# An antibody against the strands and loop of an ATP synthase subunit

The surface this antibody covered was a set of beta strands and a short loop on the ATP synthase F1 delta/epsilon subunit N-terminal domain-containing protein from the Parcubacteria group. It offered aromatic and aliphatic side chains alongside lysines and acidic residues.

Target sequence: MRLYIYKLDKTLYEGDADVVSLPAEDGEIAVLPHHAPIVTSLKKGTISVKNDSDKKVFSIESGFAEINQEQTILLVK

Starting antibody Fv: VH: EVQLVQSGAEVKKPGSSVKVSCKASGYTYILSLTHWVRQAPGQGLEWIGEITDVGSYTKYNQKFKDRATLTVDKSTSTAYMELSSLRSEDTAVYYCARVGLSPGEPPREVWGQGTLVTVSS VL: DIQMTQSPSSVSASVGDRVTITCKASQSIDDDLAWYQQKPGKSPKLLIYKSSGRQSGVPSRFSDSGSGTDFTLTISSLQPEDFATYFCQQKYSDPLTFGGGTKVEIK

Co-folded model of the target and the binder:
């Protein structure tokens, strides 16, 4: 899936991802390619991005996620 | 280049409401976030809240959550801030600021010209 | 809420002077701080994101330093167009609070 992770002042990630784990308000969720459309708030926690053999981790204070079949967009603080 | 044009100054009575508009024109981003900030005369800046350009996400400063409403009209690229139950201490210049997000570029921030709201009896 | 304490509240300076403005956060905000310039009757203008540096078109006489809780904006040689009020803002957590401002005036 196409993944974008933004802060207000910089881009944290732009590229493909096999899976992204998010600290959603109702609990941790895993987003895979072609995930059903969802918009959710993110709480303080860790975003984990896995792409092939690469794993990246981002600590956040809050944010939101806009997920659809074509892309996942995260705006975080 | 993105430009933000806000609605004109307003004079309001206590207890009424005001709705300030913020129209964006120019370059389109993959996602934009509009912030609303106010500045009372001779005072500092106060963050009211934020909304995405399609209205998918809204966040409020707790101080304003019971009185402020942020909305957008996607067809006109216009964001709105409505503040209800106005008091004299709500007299301020109200600004919109937009953070635009695009692939391969750093976020960009643009401010509107400000809208003076005067609350007096 | 994170409190942003800015000092001094005002400074009288001459063209060519070095001006230093400080901003202190009530808790660590990492590098999530911005500096703004505001001229009378105008909207704020973003000068610097600490995390990414000076914005396009901002003169090199503007620089910043600090991290965590203590931050500084420096104008190395004050120019006539720099007489304005300067604000810091933390972008770490909601509400995104501003410092009280520093007015830079002509001596």

All structures and outcomes here were computed from models of the complex, not measured. Each candidate was compared with the parent sequence, the best design up to that point. Numbering runs sequentially along each chain, and antibody residues are marked heavy or light.

## The heavy-chain loops over the strands

The first candidate, with phenylalanine in place of heavy Tyr57 and tyrosine in place of heavy Pro103, was predicted to lower binding. In the parent, heavy Tyr57 lay against target Ser41 and Phe64, and the proline against target Tyr4. The variant could not be placed reliably, so the cost of losing a hydroxyl or adding a bulky ring remained unclear.

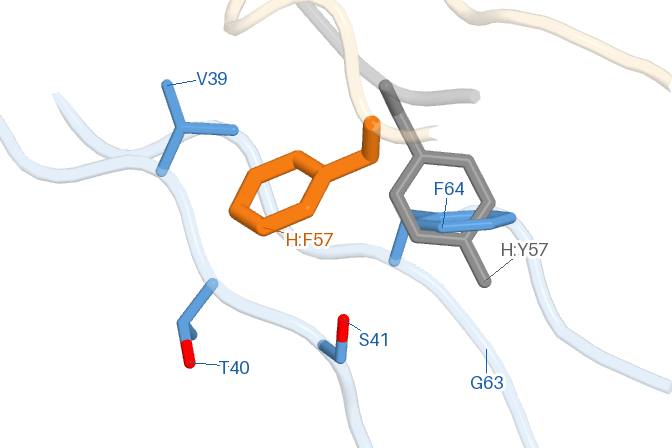
Phenylalanine in place of heavy Tyr57 near target Ser41 and Phe64, with the old side chain gray, the new one orange and target residues blue. In every panel, a dashed line is a polar contact in that particular model; the text goes by what most predictions agree on, which may be fewer bonds.

Tyrosine in place of heavy Leu31, with asparagine in place of heavy Ser56, seemed to leave predicted affinity intact. The leucine had only grazed the target, whereas the tyrosine hydrogen-bonded to target Glu66 and Gln71 and rested on Ile73. The asparagine lost the serine's faint contact with target Val39 and Phe64. Despite the new hydrogen bonds, the parent stayed.

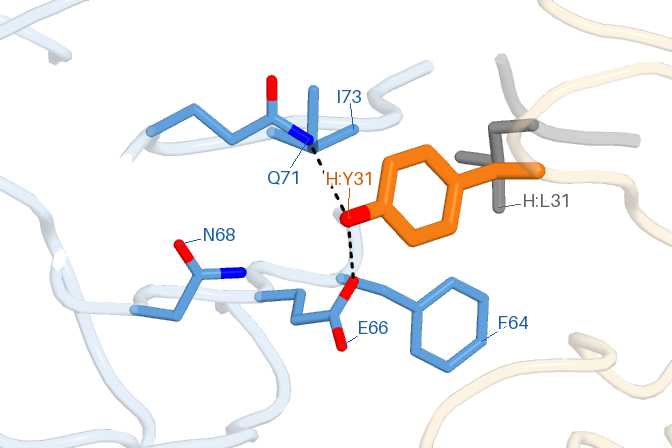
Tyrosine in place of heavy Leu31 near target Glu66, Gln71 and Ile73.

Valine in place of heavy Leu33, with glutamate in place of heavy Tyr57, impaired modelled binding. No dependable structure emerged. A shorter side chain may have fallen short of target Leu75, which the leucine had touched, and a carboxylate probably suited target Phe64 less well than a ring did.

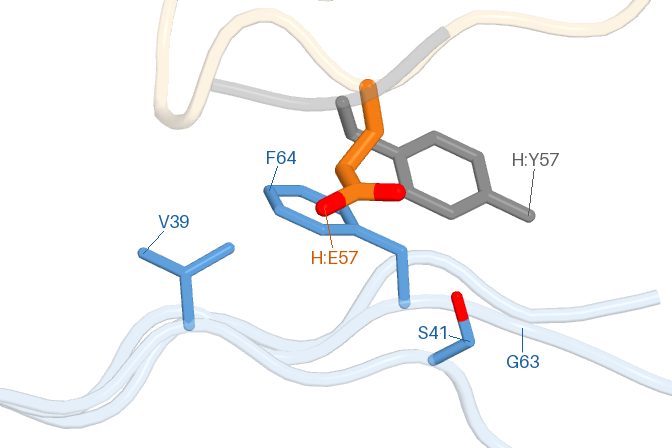
Glutamate in place of heavy Tyr57 near target Ser41 and Phe64.

With leucine in place of heavy Thr52 and asparagine in place of heavy Pro103, the predicted grip loosened sharply. The original residues had met target Phe64 and Tyr4, respectively. Crowding near the first ring or losing a rigid, nonpolar partner for the second could explain this, but the variant's position was uncertain.

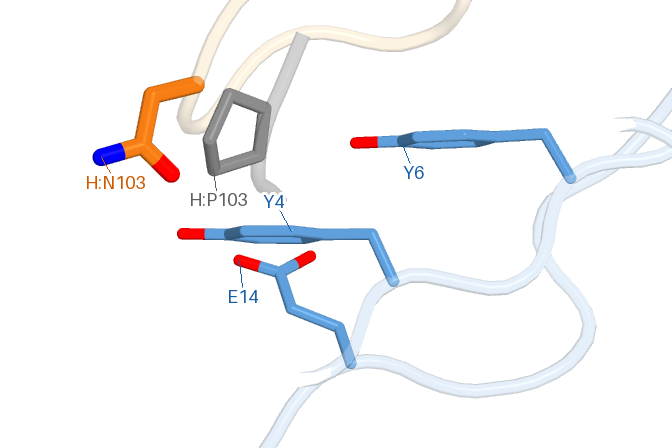
Asparagine in place of heavy Pro103 near target Tyr4, Tyr6 and Glu14, with the variant overlaid on the parent's pose.

In the computed complex, the candidate with proline in place of heavy Ser56 bound more favorably than the parent sequence, and the edit was carried forward. The serine had brushed target Val39 and Phe64, while the proline held no consistent contact. Elsewhere, light Ser52 gained a hydrogen bond to target Asp9. Proline restricts the backbone, so the benefit may have come indirectly through loop shape.

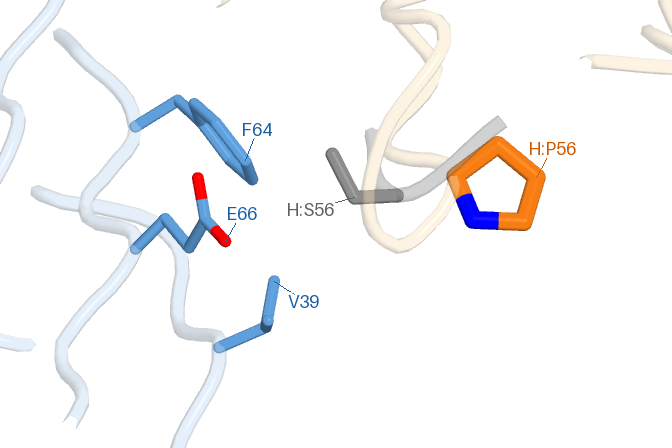
Proline in place of heavy Ser56 near target Val39, Phe64 and Glu66.

Introduced into that parent, leucine in place of heavy Ile30 and glutamine in place of heavy Glu105 produced a predicted gain, and both were kept. The isoleucine had touched target Tyr6 and Ile73, but the leucine found no lasting partner in this model. The glutamine removed a charge, still skimmed target Thr11 and just reached Tyr6, which heavy Pro107 now also met. These contacts did not clearly explain the gain.

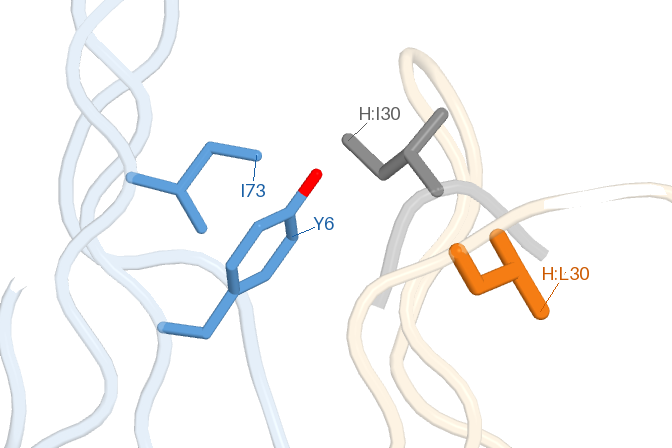
Leucine in place of heavy Ile30 near target Tyr6 and Ile73.

Introducing isoleucine in place of heavy Leu31 was predicted to lower binding greatly. In this parent the leucine sat against target Phe64 and Ile73, and the variant gave no trustworthy pose. The two side chains are equal in size and both nonpolar, which suggested that branching next to the backbone fitted poorly here.

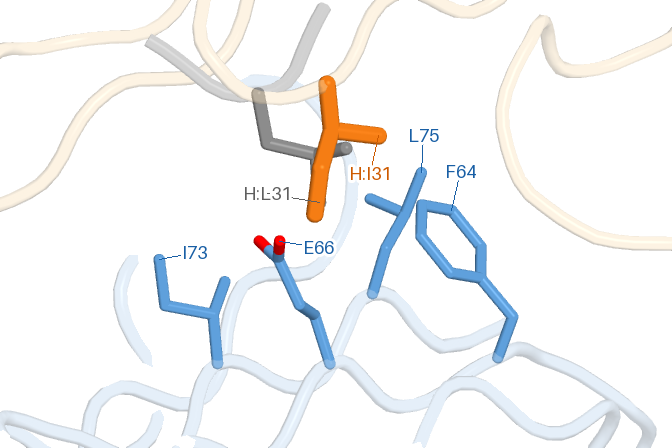
Isoleucine in place of heavy Leu31 near target Phe64, Ile73 and Leu75.

## Around target Phe64 and Lys77

Serine in place of heavy Tyr57, with glutamine in place of light Asp94, seemed to diminish predicted affinity severely. The edits removed a ring that had covered target Ser41 and Phe64 and a charge that had paired with target Lys77. Either loss could have mattered, and the new contacts could not be assigned.

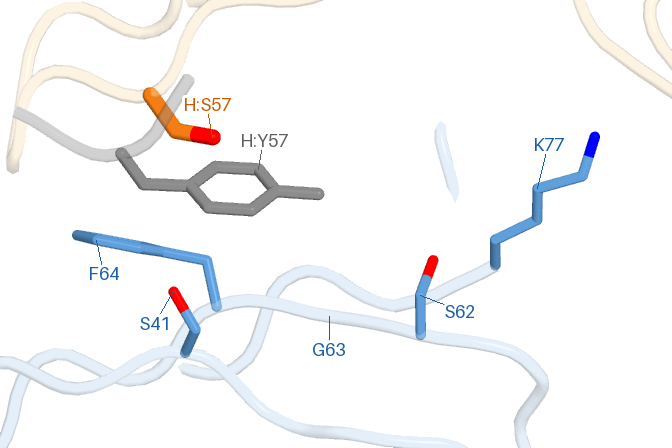
Serine in place of heavy Tyr57 near target Ser41, Phe64 and Lys77.

Serine in place of both heavy Val54 and heavy Pro56 improved modelled binding and gave the next parent. Heavy position 54 gave up its contacts with target Phe64 and Glu66, while the restored heavy Ser56 settled onto target Val39 and Phe64. Contacts shifted farther away too: heavy His35 met target Leu8, and heavy Ser102 lost a backbone hydrogen bond to target Tyr6. Proline's earlier advantage may therefore have depended on its neighbors.

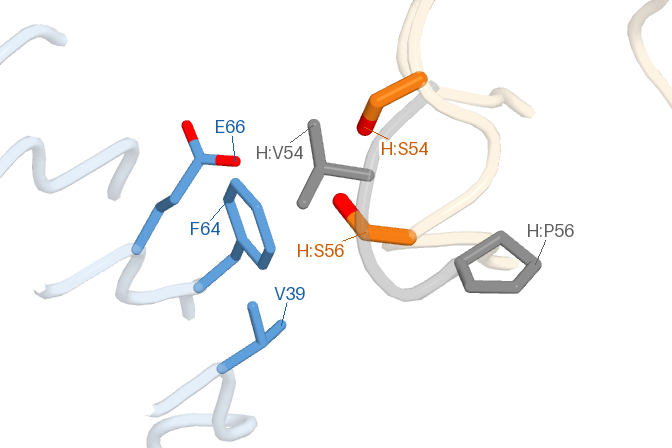
Serines in place of heavy Val54 and Pro56 near target Val39, Phe64 and Glu66.

With tryptophan in place of heavy Glu50 and serine in place of heavy Gln105, the computed grip became far looser. The tryptophan reached target Leu75 but gave up the glutamate's salt bridge to target Lys77. Heavy position 105 only skimmed target Thr11 either way, so the lost charge pair or the added bulk was the likelier cause.

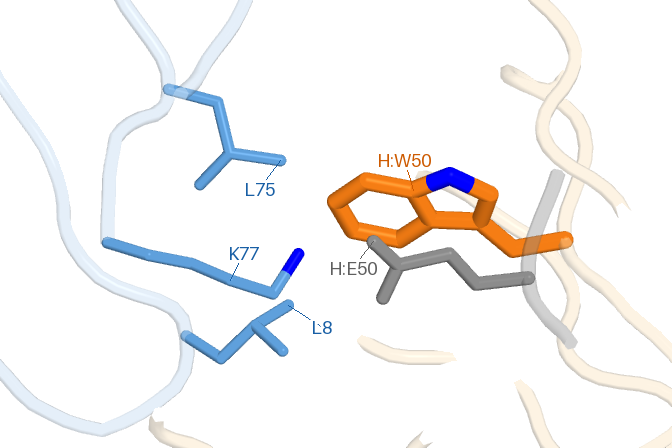
Tryptophan in place of heavy Glu50 near target Leu8, Leu75 and Lys77.

## The target's short loop and neighboring strands

In the modelled complex, the candidate with histidine in place of heavy Leu31 and aspartate in place of light Tyr49 bound much less favorably than the parent sequence. The leucine had rested on target Ile73 and Leu75, and the tyrosine on target Asp9. With no reliable pose to inspect, a polar ring on a greasy patch and an acid beside an acid were both plausible causes.

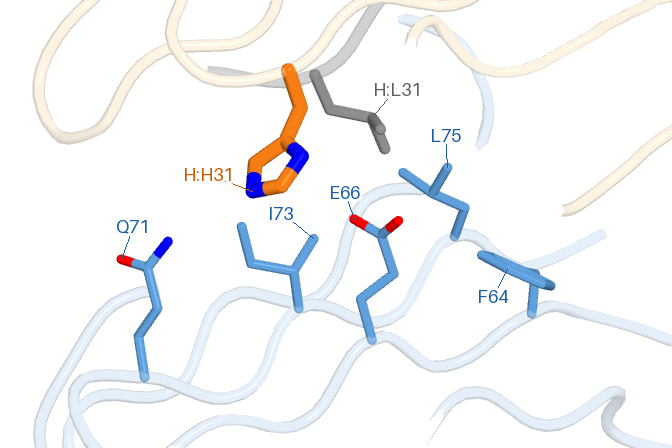
Histidine in place of heavy Leu31 near target Phe64, Ile73 and Leu75.

Introduced together, proline in place of heavy Ser56 and phenylalanine in place of heavy Leu101 produced essentially no net change in predicted binding. The proline kept the serine's contacts with target Val39 and Phe64. The phenylalanine touched target Tyr6, as the leucine had, and added Leu8 and Leu75. Broader contact brought no evident advantage, and neither edit was kept.

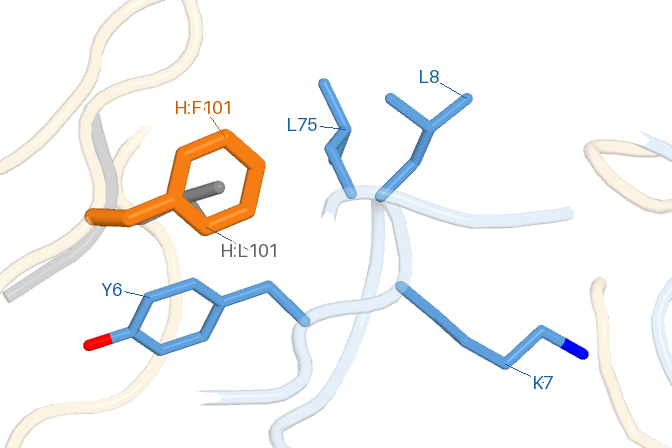
Phenylalanine in place of heavy Leu101 near target Tyr6, Leu8 and Leu75.

Introducing glycine in place of heavy Ser102 and methionine in place of light Tyr49 was predicted to raise binding, and both edits entered the parent. Local contacts hardly changed: the glycine stayed at the fringe of target Tyr6 and Glu14, and the methionine, a framework residue, stayed against target Asp9. Heavy Leu33 gained contact with target Leu8, while heavy Thr52 left target Phe64. The more flexible residues may have let the interface settle differently.

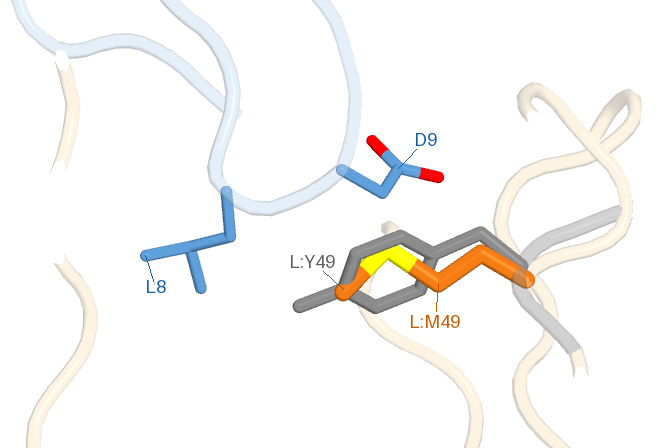
Methionine in place of light Tyr49 near target Leu8 and Asp9.

Isoleucine in place of heavy Leu30, with tyrosine in place of light Met49, seemed to diminish computed affinity greatly. Heavy position 30 still met target Tyr4, Tyr6 and Ile73, and light position 49 still met target Asp9. However, heavy Leu33 lost target Leu8, and light Asp31 lost its salt bridge to target Lys10. Side-chain shape at one or both edited sites apparently influenced the fit elsewhere.

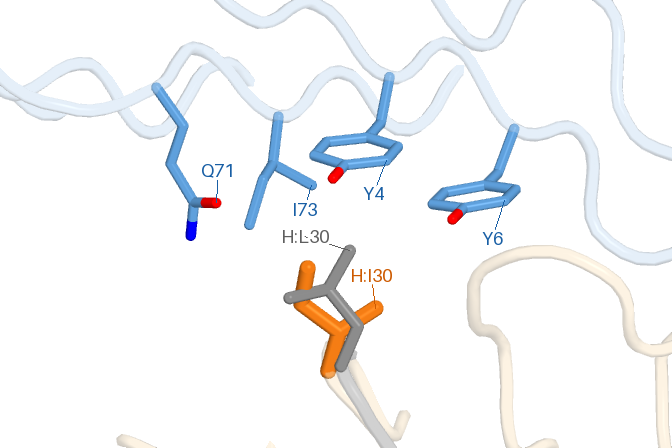
Isoleucine in place of heavy Leu30 near target Tyr4, Tyr6 and Ile73.

Phenylalanine in place of heavy Gly102, with valine in place of light Ser52, impaired predicted binding. Like the residues they replaced, the phenylalanine scarcely reached target Tyr6 and Glu14, and the valine scarcely reached target Asp9. The added nonpolar bulk thus found little to cover. Heavy Leu33 again lost target Leu8, although light Lys91 gained it.

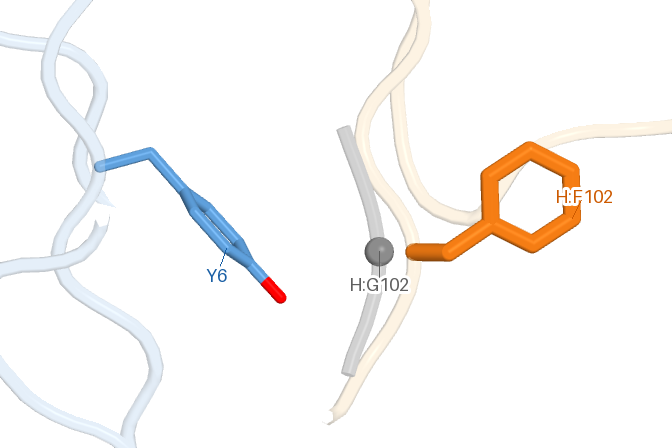
Phenylalanine in place of heavy Gly102 near target Tyr6.

With threonine in place of light Asp31, the predicted grip neither tightened nor loosened appreciably, and the parent stayed. A salt bridge to target Lys10 gave way to glancing contact with target Asp9 and Lys10. That charge pair appeared dispensable, perhaps because water could satisfy the lysine about as well.

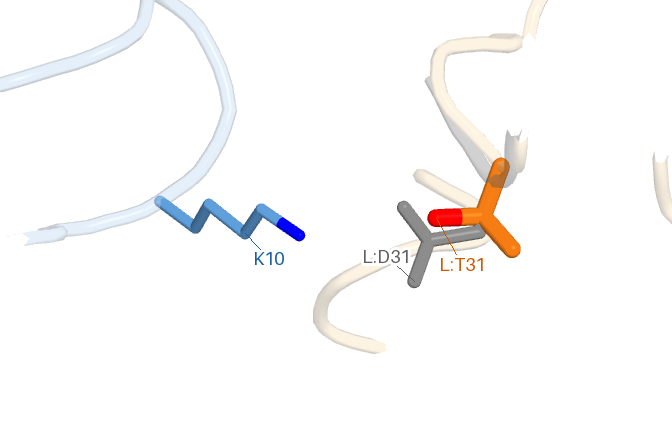
Threonine in place of light Asp31 near target Lys10.

## The interface as a whole

The best design was the candidate that introduced heavy Gly102 and light Met49, and its predicted binding was far better than the start's. It also carried heavy Leu30, Ser54 and Gln105, with heavy position 56 back at serine. Its interface was modelled with confidence.

Final sequence: VH: EVQLVQSGAEVKKPGSSVKVSCKASGYTYLLSLTHWVRQAPGQGLEWIGEITDSGSYTKYNQKFKDRATLTVDKSTSTAYMELSSLRSEDTAVYYCARVGLGPGQPPREVWGQGTLVTVSS VL: DIQMTQSPSSVSASVGDRVTITCKASQSIDDDLAWYQQKPGKSPKLLIMKSSGRQSGVPSRFSDSGSGTDFTLTISSLQPEDFATYFCQQKYSDPLTFGGGTKVEIK

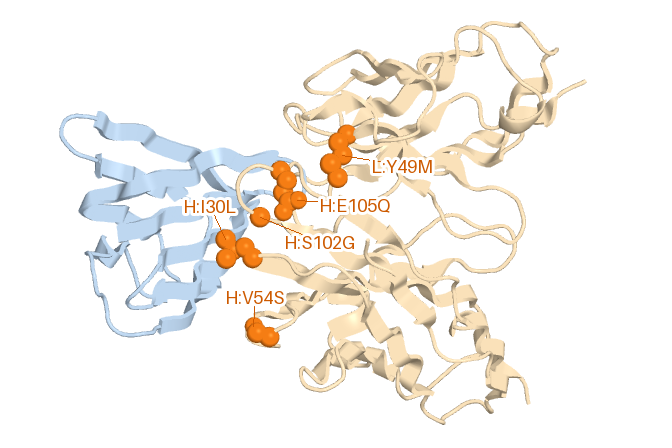
The whole final complex, with the target pale blue, the antibody pale orange and side chains that differ from the start as orange spheres.

Over the target's strands, the predictions favored nonpolar side chains of a particular shape. Leucines at heavy 30, 31 and 33 together covered target Tyr4, Tyr6, Leu8, Ile73 and Leu75, with the clearest evidence at heavy 31. Heavy Ser56 and Tyr57 covered target Phe64, while heavy Leu101 and Pro103 met the two target tyrosines.

Among the charged residues, the favored design kept acids at heavy 50 and light 94 for target Lys77, and at light 32 for target Lys7. Light Ser51 and Tyr92 hydrogen-bonded to target Asp9 and Glu61, respectively. Small residues at heavy 54 and 102 and methionine at light 49 were also favored, though each arrived with another edit.

The predictions argued against isoleucine at heavy 31. On the weaker evidence of paired edits, they also disfavored replacing heavy Tyr57 or Pro103, removing either partner of target Lys77, adding bulk at heavy 102, or placing an acid at light 49 beside target Asp9.